Reshaping a minibinder against a universal stress protein

The starting design is a 66-residue minibinder that lays one of its strands alongside a strand of its target, a universal stress protein family protein from Nitrosocosmicus.

Target sequence: MYKDLNISRILVGIDGSEYSIRALEFSKNLAHKYNSQIIAFTAFNIPDMYKIFEKREEDYNTISIEKEIRELKILLSNLTKKAIEEGINLKSVFYDTKLTPDLAMTEYAESEGVNHIVIGYRGRSFENLLIGNIATSIVKISKCSVTIIK

Starting binder: MERLRRRFPLEYGRYLDFELRRINGDRYVLRIYFEDEDIYYIFRFVGTLEEVEERAEEILEFYSKQ

Backbone model:
């Protein structure tokens, strides 16, 4: 007799798309069943990103990437607050790295003892397009189980 | 691979955690961990020992002035 999967720590990719939010909602159902921690994970690469986080709201320029990062920071904060209200153990992570998203997620998963990854089939850049290249790469290189939400 | 970790205190009970790991030769991965407003930030940088040490000092100086 061998043990069932122990899903104690779930990594969920968050990029602001509806696909990533559906992936998070699926992960909450898993977390309820397995009493798991959810890690809401976002990766970006911007020179001196730490300075962007300290900018005042009125100092943010109209450059799309800085606005996008601020919106994602706000989203992660709201997800954490909502998880507390729902009694869900959720941790939000913002990972500043030159790694591609697939490598950033799988590197983080391995280093932090993640044993399940949940991702949307499409990302923010491909919202209305059929795409699966990043999701396929994660499935290929991940050392833990992966759920893809379509 | 061996990892070196150091923690530097900041004001208001916050910390910067530095993790340095050697990949090979003179190539290192520096990770800097910072928690603020319930978000965990990780800053990852790869470079020579001199480059990653310079980056660590730069980030420490920035947050020490806040």
């Amino acid at each position: 007799m061998y043990k069932d999967l122990n899903i104690s720590r779930i990594l969920v990719g968050i990029d602001g798309s509806e696909y990533s939010i559906r992936a998070l909602e699926f992960s909450k159902n898993l977390a309820h069943k397995y009493n798991s921690q959810i890690i809401a994970f976002t990766a970006f690469n911007i020179p001196d990103m730490y300075k962007i986080f300290e900018k005042r709201e009125e100092d943010y320029n109209t450059i799309s990437i800085e606005k996008e990062i601020r919106e994602l920071k706000i989203l992660l904060s709201n997800l954490t607050k909502k998880a507390i209200e729902e009694g869900i153990n959720l941790k939000s992570v913002f990972y500043d790295t030159k790694l591609t998203p697939d490598l950033a997620m799988t590197e983080y998963a391995e280093s932090e003892g993640v044993n399940h990854i949940v991702i949307g089939y499409r990302g923010r850049s491909f919202e209305n397009l059929l795409i699966g290249n990043i999701a396929t790469s994660i499935v290929k290189i991940s050392k833990c189980s992966v759920t893809i939400i379509k | 691979m061996e990892r070196l970790r150091r923690r530097f205190p900041l004001e208001y009970g916050r910390y910067l955690d530095f993790e340095l790991r050697r990949i090979n030769g003179d190539r290192y991965v520096l990770r800097i961990y910072f928690e603020d407003e319930d978000i965990y930030y990780i800053f990852r940088f790869v470079g020579t020992l001199e480059e990653v040490e310079e980056r660590a000092e730069e980030i420490l100086e920035f947050y020490s002035k806040q």

The binder's fourth strand uses Y40, I42 and R44 to form backbone hydrogen bonds with the target's S92, F94 and D96. The preceding loop leans on a target helix at K73 and T80, while the binder's helix rests near target Y50. All structures here are computed, and every change in binding is a prediction, not a measurement. Each variant is built from the best design so far, called the reference, and compared with it.

The first variant swaps Y to H at position 33, on the binder's third strand, where tyrosine has no lasting contact with the target. This is predicted to improve binding, and the variant becomes the reference. Histidine only grazes target E112, so the benefit may be indirect: binder R31 and D38 gain hydrogen bonds to target S111 and S77, respectively.

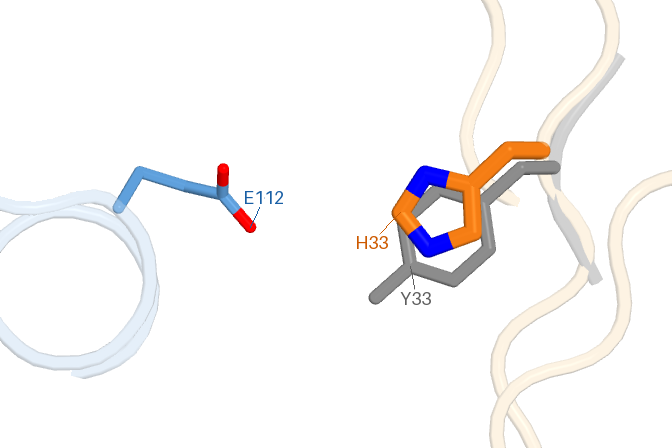
Y to H at position 33 near target E112, with the old side chain in gray, the new in orange and target residues in blue. Each close-up shows one of several predicted models, with close polar atoms joined by dashes; only those that persist from model to model count as bonds in the text.

Next comes Y to N at position 41, on the pairing strand, where tyrosine lies against target K73 and F94. Predicted affinity falls sharply. The binder can no longer be placed reliably, perhaps because a small amide cannot cover the surface that the ring does.

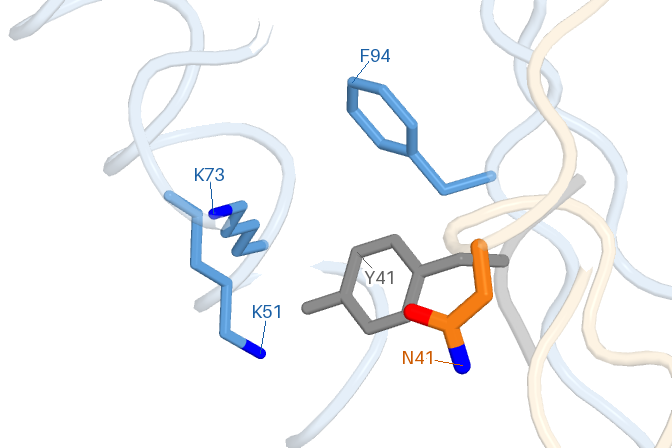
Y to N at position 41, overlaid on the reference pose with target K51, K73 and F94.

Another variant combines D to Y at position 36, Y to R at 41 and F to E at 43. Loop residue D36 has no regular partner, Y41 meets target K73 and F94, and F43 meets target M49 and D96. The calculation strongly disfavors the set and finds no dependable arrangement. Like charges placed beside target K73 and D96 could be responsible.

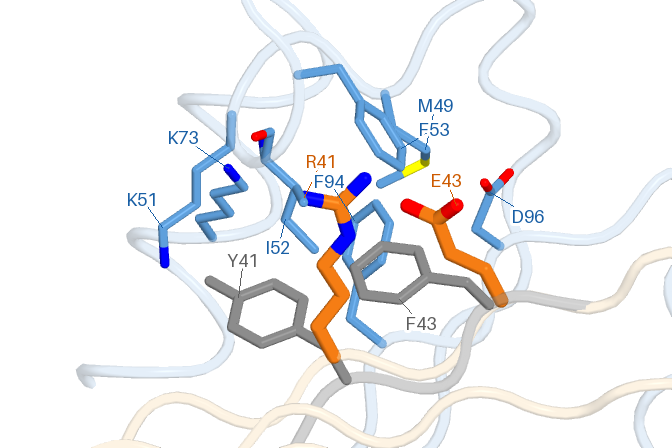
Y to R at 41 and F to E at 43, overlaid on the reference pose near target M49, K73, F94 and D96.

Swapping I to V at position 39 alters a loop residue that nestles against target K73, L76 and S77. Predicted affinity is much lower. The modelled complex is too uncertain to explain why, though valine's shorter reach is a possibility.

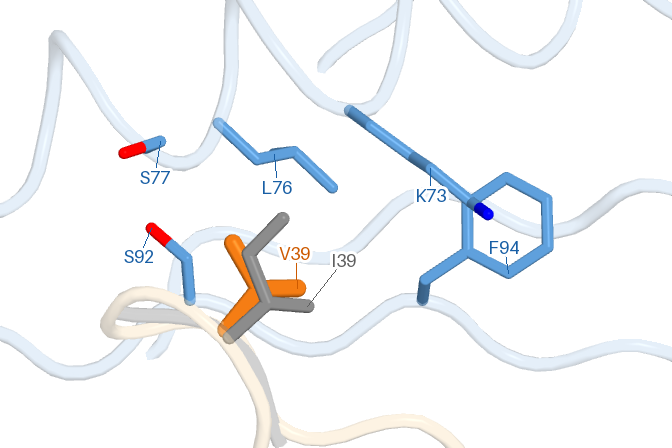
I to V at position 39, with target K73, L76, S77, S92 and F94.

The next variant makes three swaps: E to D at position 37, I to T at 42 and I to Y at 59. Loop residue E37 and helix residue I59 make no consistent contact, while I42 touches target V93, Y95 and Y108. Predicted affinity rises, and all three enter the reference. T42 keeps the strand pairing and the contact with target Y95, Y59 reaches target I52 and F53, and D37 stays free. The added helix packing may help, but no swap is tested alone.

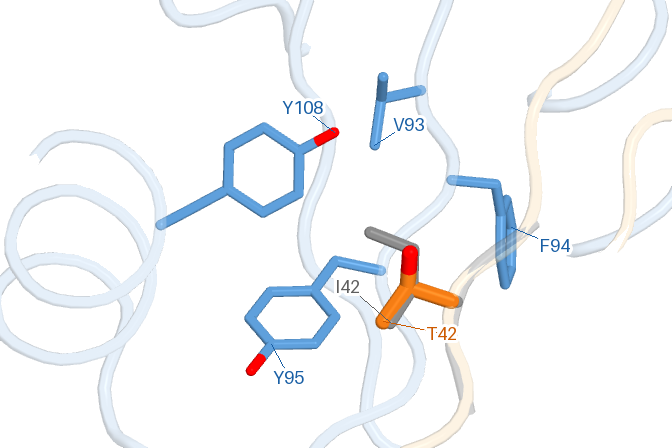
I to T at position 42, with target V93, F94, Y95 and Y108.

R to P at position 3 arrives with F to T at 45 and F to D at 62. Loop residue R3 brushes target S111, strand residue F45 brushes target K51, and helix residue F62 rests on target I52. The combination is predicted to impair binding. P3 and T45 lose touch with the target, and D62 sits against target F53. A carboxylate probably suits that oily patch poorly, although the other swaps may contribute.

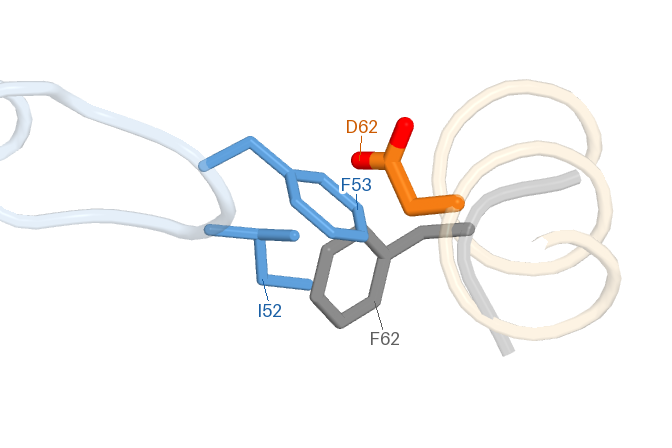
F to D at position 62, with target I52 and F53.

On the pairing strand, F to H at position 43 replaces a ring that lies against target D96. The calculation favors the swap, and it joins the reference. Histidine keeps that contact and adds a hydrogen bond to the same aspartate, suggesting that a polar ring better matches this acidic neighbor.

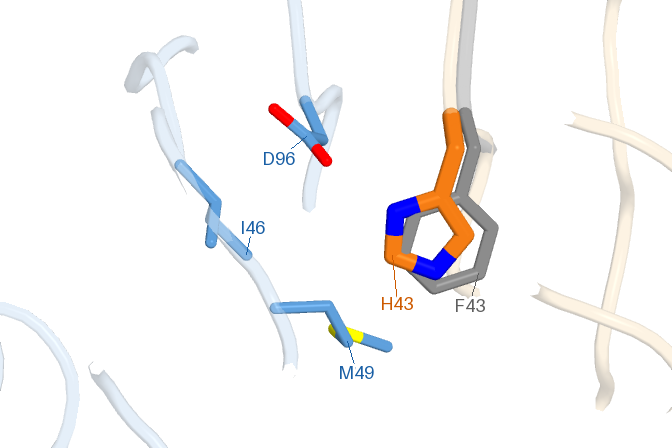
F to H at position 43, with target I46, M49 and D96.

In this new background, I to V at position 39 changes the residue still touching target K73, L76 and S77. Predicted affinity falls. Valine retains the latter two but loses K73, and binder D38 gives up its hydrogen bond to target S77. Isoleucine's extra carbon appears to help seat the loop.

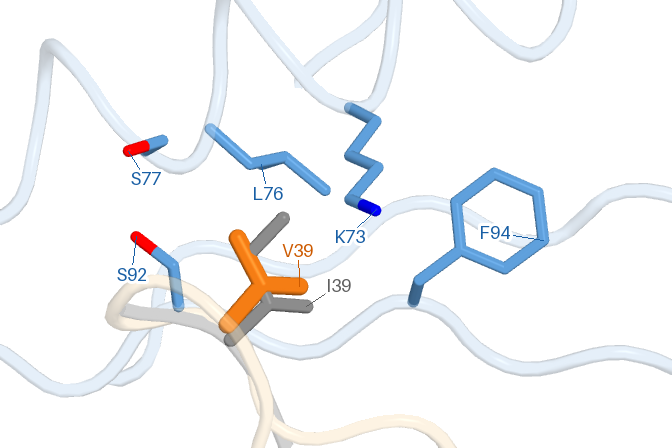
I to V at position 39, beside target K73, L76 and S77.

Three aromatic residues change next: Y to E at position 40, Y to N at 41 and F to Y at 62. In the reference, Y40 leans on target K91, Y41 on target K73 and F94, and F62 now on target M49 and F53. The set is predicted to be very damaging. E40 forms a salt bridge with target K91, N41 hydrogen bonds to target K73, and Y62 meets target I52 and F53. The new polar links seemingly cannot replace aromatic packing along the strand.

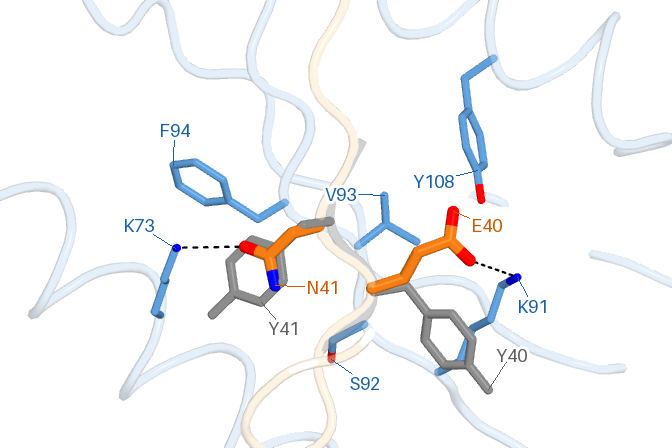
Y to E at 40 and Y to N at 41, with target K73, K91, V93 and F94.

Then come R to I at position 31, R to L at 44 and F to L at 62. On the third strand, R31 hydrogen bonds to target Y95 and S111. R44 stretches across target Y95, T97 and L99 and forms a salt bridge with E107, while F62 covers target M49 and F53. Predicted affinity drops steeply. No trustworthy complex emerges, but neither hydrophobic replacement could supply an arginine's polar bonds.

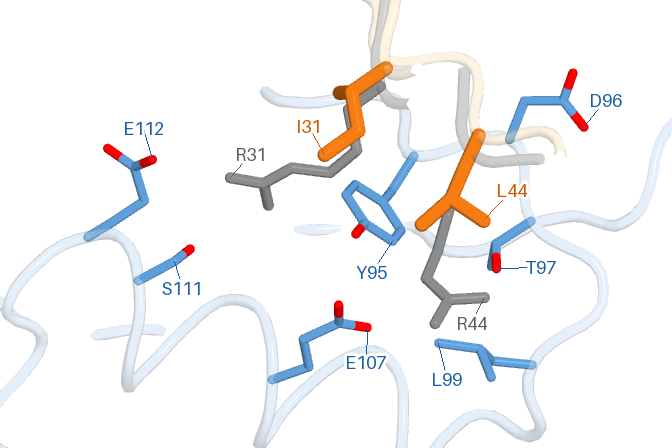
R to L at 44 and R to I at 31, with target Y95, T97, L99, E107 and S111.

T to E at position 42 changes a residue that pairs with the target backbone and touches target Y95. This is predicted to impair binding severely. The pairing survives, but glutamate lies close to target E112, and binder R31 loses its hold on target Y95 and S111. Repulsion between the acids is a likely cause.

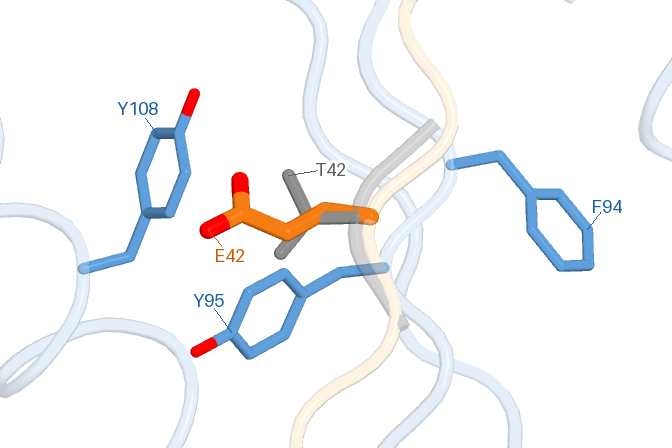
T to E at position 42, with target F94, Y95 and Y108.

N to S at position 24 alters a second-strand residue with no stable target contact. The swap is predicted to be tolerated, with essentially no change, and is not carried forward. Serine also stays clear of the target, which probably explains the indifference.

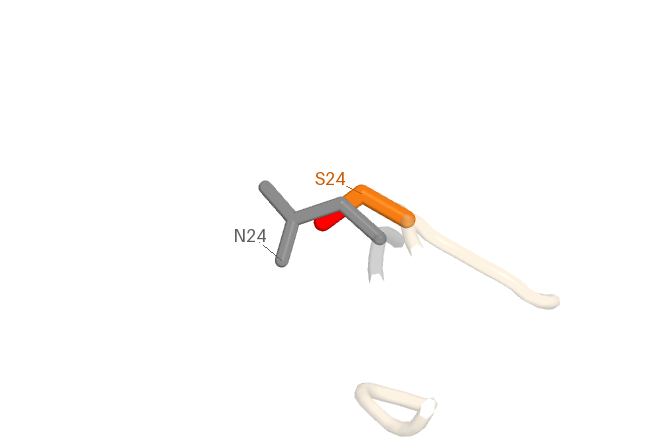
N to S at position 24, with no target residue near enough to draw.

Three neighbors then change together: I to L at position 39, Y to V at 40 and Y to W at 41. I39 touches target K73, L76 and S77, Y40 target K91, and Y41 target K73 and F94. The variant is heavily disfavored by the calculation. Tryptophan additionally reaches target I46 and I69, but V40 loses target K91, and L39 trades target S77 for S92 and F94. A larger ring apparently does not guarantee a better fit, though the effects cannot be separated.

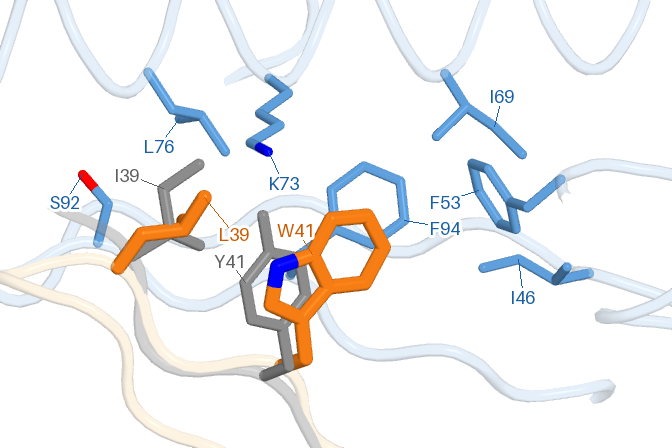
I to L at 39 and Y to W at 41, with target I46, I69, K73, L76 and F94.

Y to N at position 41 is now made alone in the current reference, where tyrosine still covers target K73 and F94. Predicted affinity is far lower. Asparagine hydrogen bonds to that lysine but leaves the phenylalanine, and binder D38 lets go of target S77. This suggests that tyrosine's packing is worth more than the new bond.

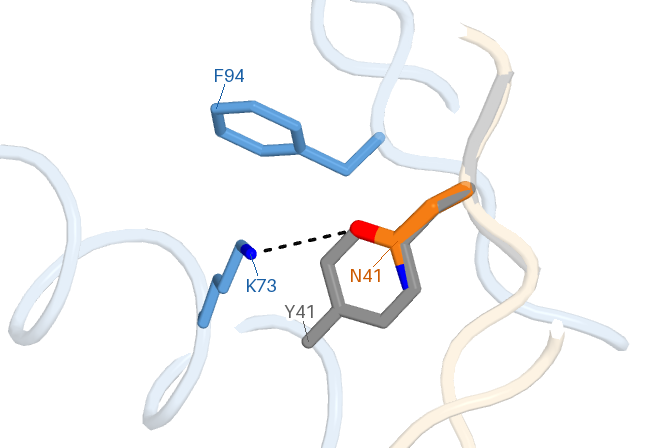
Y to N at position 41, with target K73 and F94.

Another variant joins R to E at position 44 with two helix swaps, E to L at 61 and Y to L at 63. R44 holds the salt bridge to target E107, E61 has no regular partner, and Y63 touches target M49. Together they are predicted to be highly damaging. The binder shifts, L63 loses contact, and E44 hydrogen bonds to target T97 with the salt bridge gone. Reversing the charge near an acidic target residue is a plausible contributor.

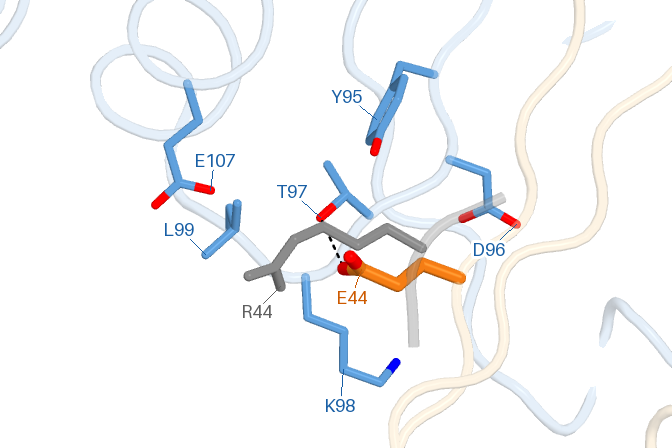
R to E at position 44, with target Y95, D96, T97, L99 and E107.

R to L at position 44, on its own, replaces the arginine spanning target Y95, T97, L99 and E107. The calculation disfavors it. Leucine preserves the backbone pairing and touches target T97 and L99, but loses Y95 and E107. Arginine's length and charge both seem useful.

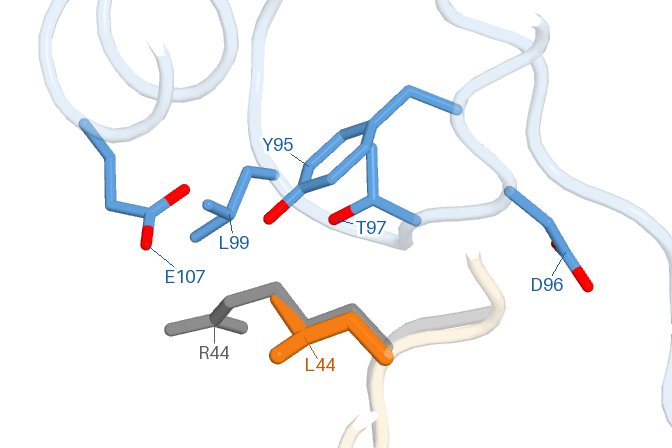
R to L at position 44, with target Y95, T97, L99 and E107.

I to M at position 39 is combined with R to M at 44 and F to W at 62. The old residues contact, respectively, the target helix around L76, the target surface from Y95 to E107, and target M49 and F53. Predicted affinity falls a long way. M39 loses target K73 and S77, M44 keeps much of its packing without the salt bridge, and W62 retains its predecessor's partners. The losses at 39 and 44 are the likelier causes, given the single swaps there.

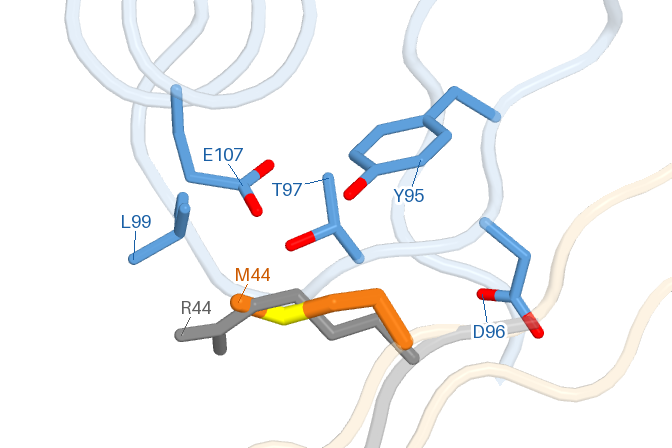
R to M at position 44, with target Y95, T97, L99 and E107.

The best design overall carries Y to H at position 33, E to D at 37, I to T at 42, F to H at 43 and I to Y at 59. Its predicted affinity is much higher than the starting design's, and its interface is modelled with confidence.

Final binder: MERLRRRFPLEYGRYLDFELRRINGDRYVLRIHFEDDDIYYTHRFVGTLEEVEERAEEYLEFYSKQ

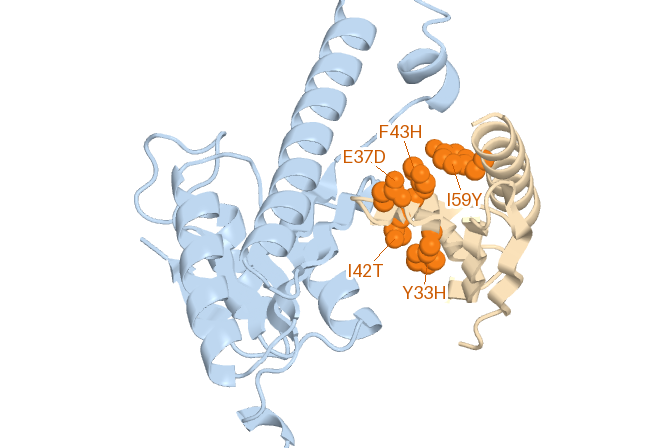
The final complex, with the target in pale blue, the binder in pale orange and side chains that differ from the start as orange spheres.

For this target, the predictions favor a binder strand that pairs with target S92, F94 and D96 and carries closely matched side chains. Single swaps give the clearest support for isoleucine at 39 against the target helix, tyrosine at 41 over target K73 and F94, histidine at 43 beside target D96, and arginine at 44 reaching target E107. Histidine at 33 is favored too, for less obvious reasons. The evidence is less direct for tyrosine at 40, a small neutral threonine at 42, the hydrogen bonds from binder R31 and D38, and aromatic rings at 59, 62 and 63 around target M49 and F53.

The predictions argue against shortening the side chain at 39 or 41, putting an acid at 42 near target E112, or removing the positive charge at 44. They favor a new hydrogen bond when the existing packing is kept, as at 43, but not when it replaces that packing, as at 41.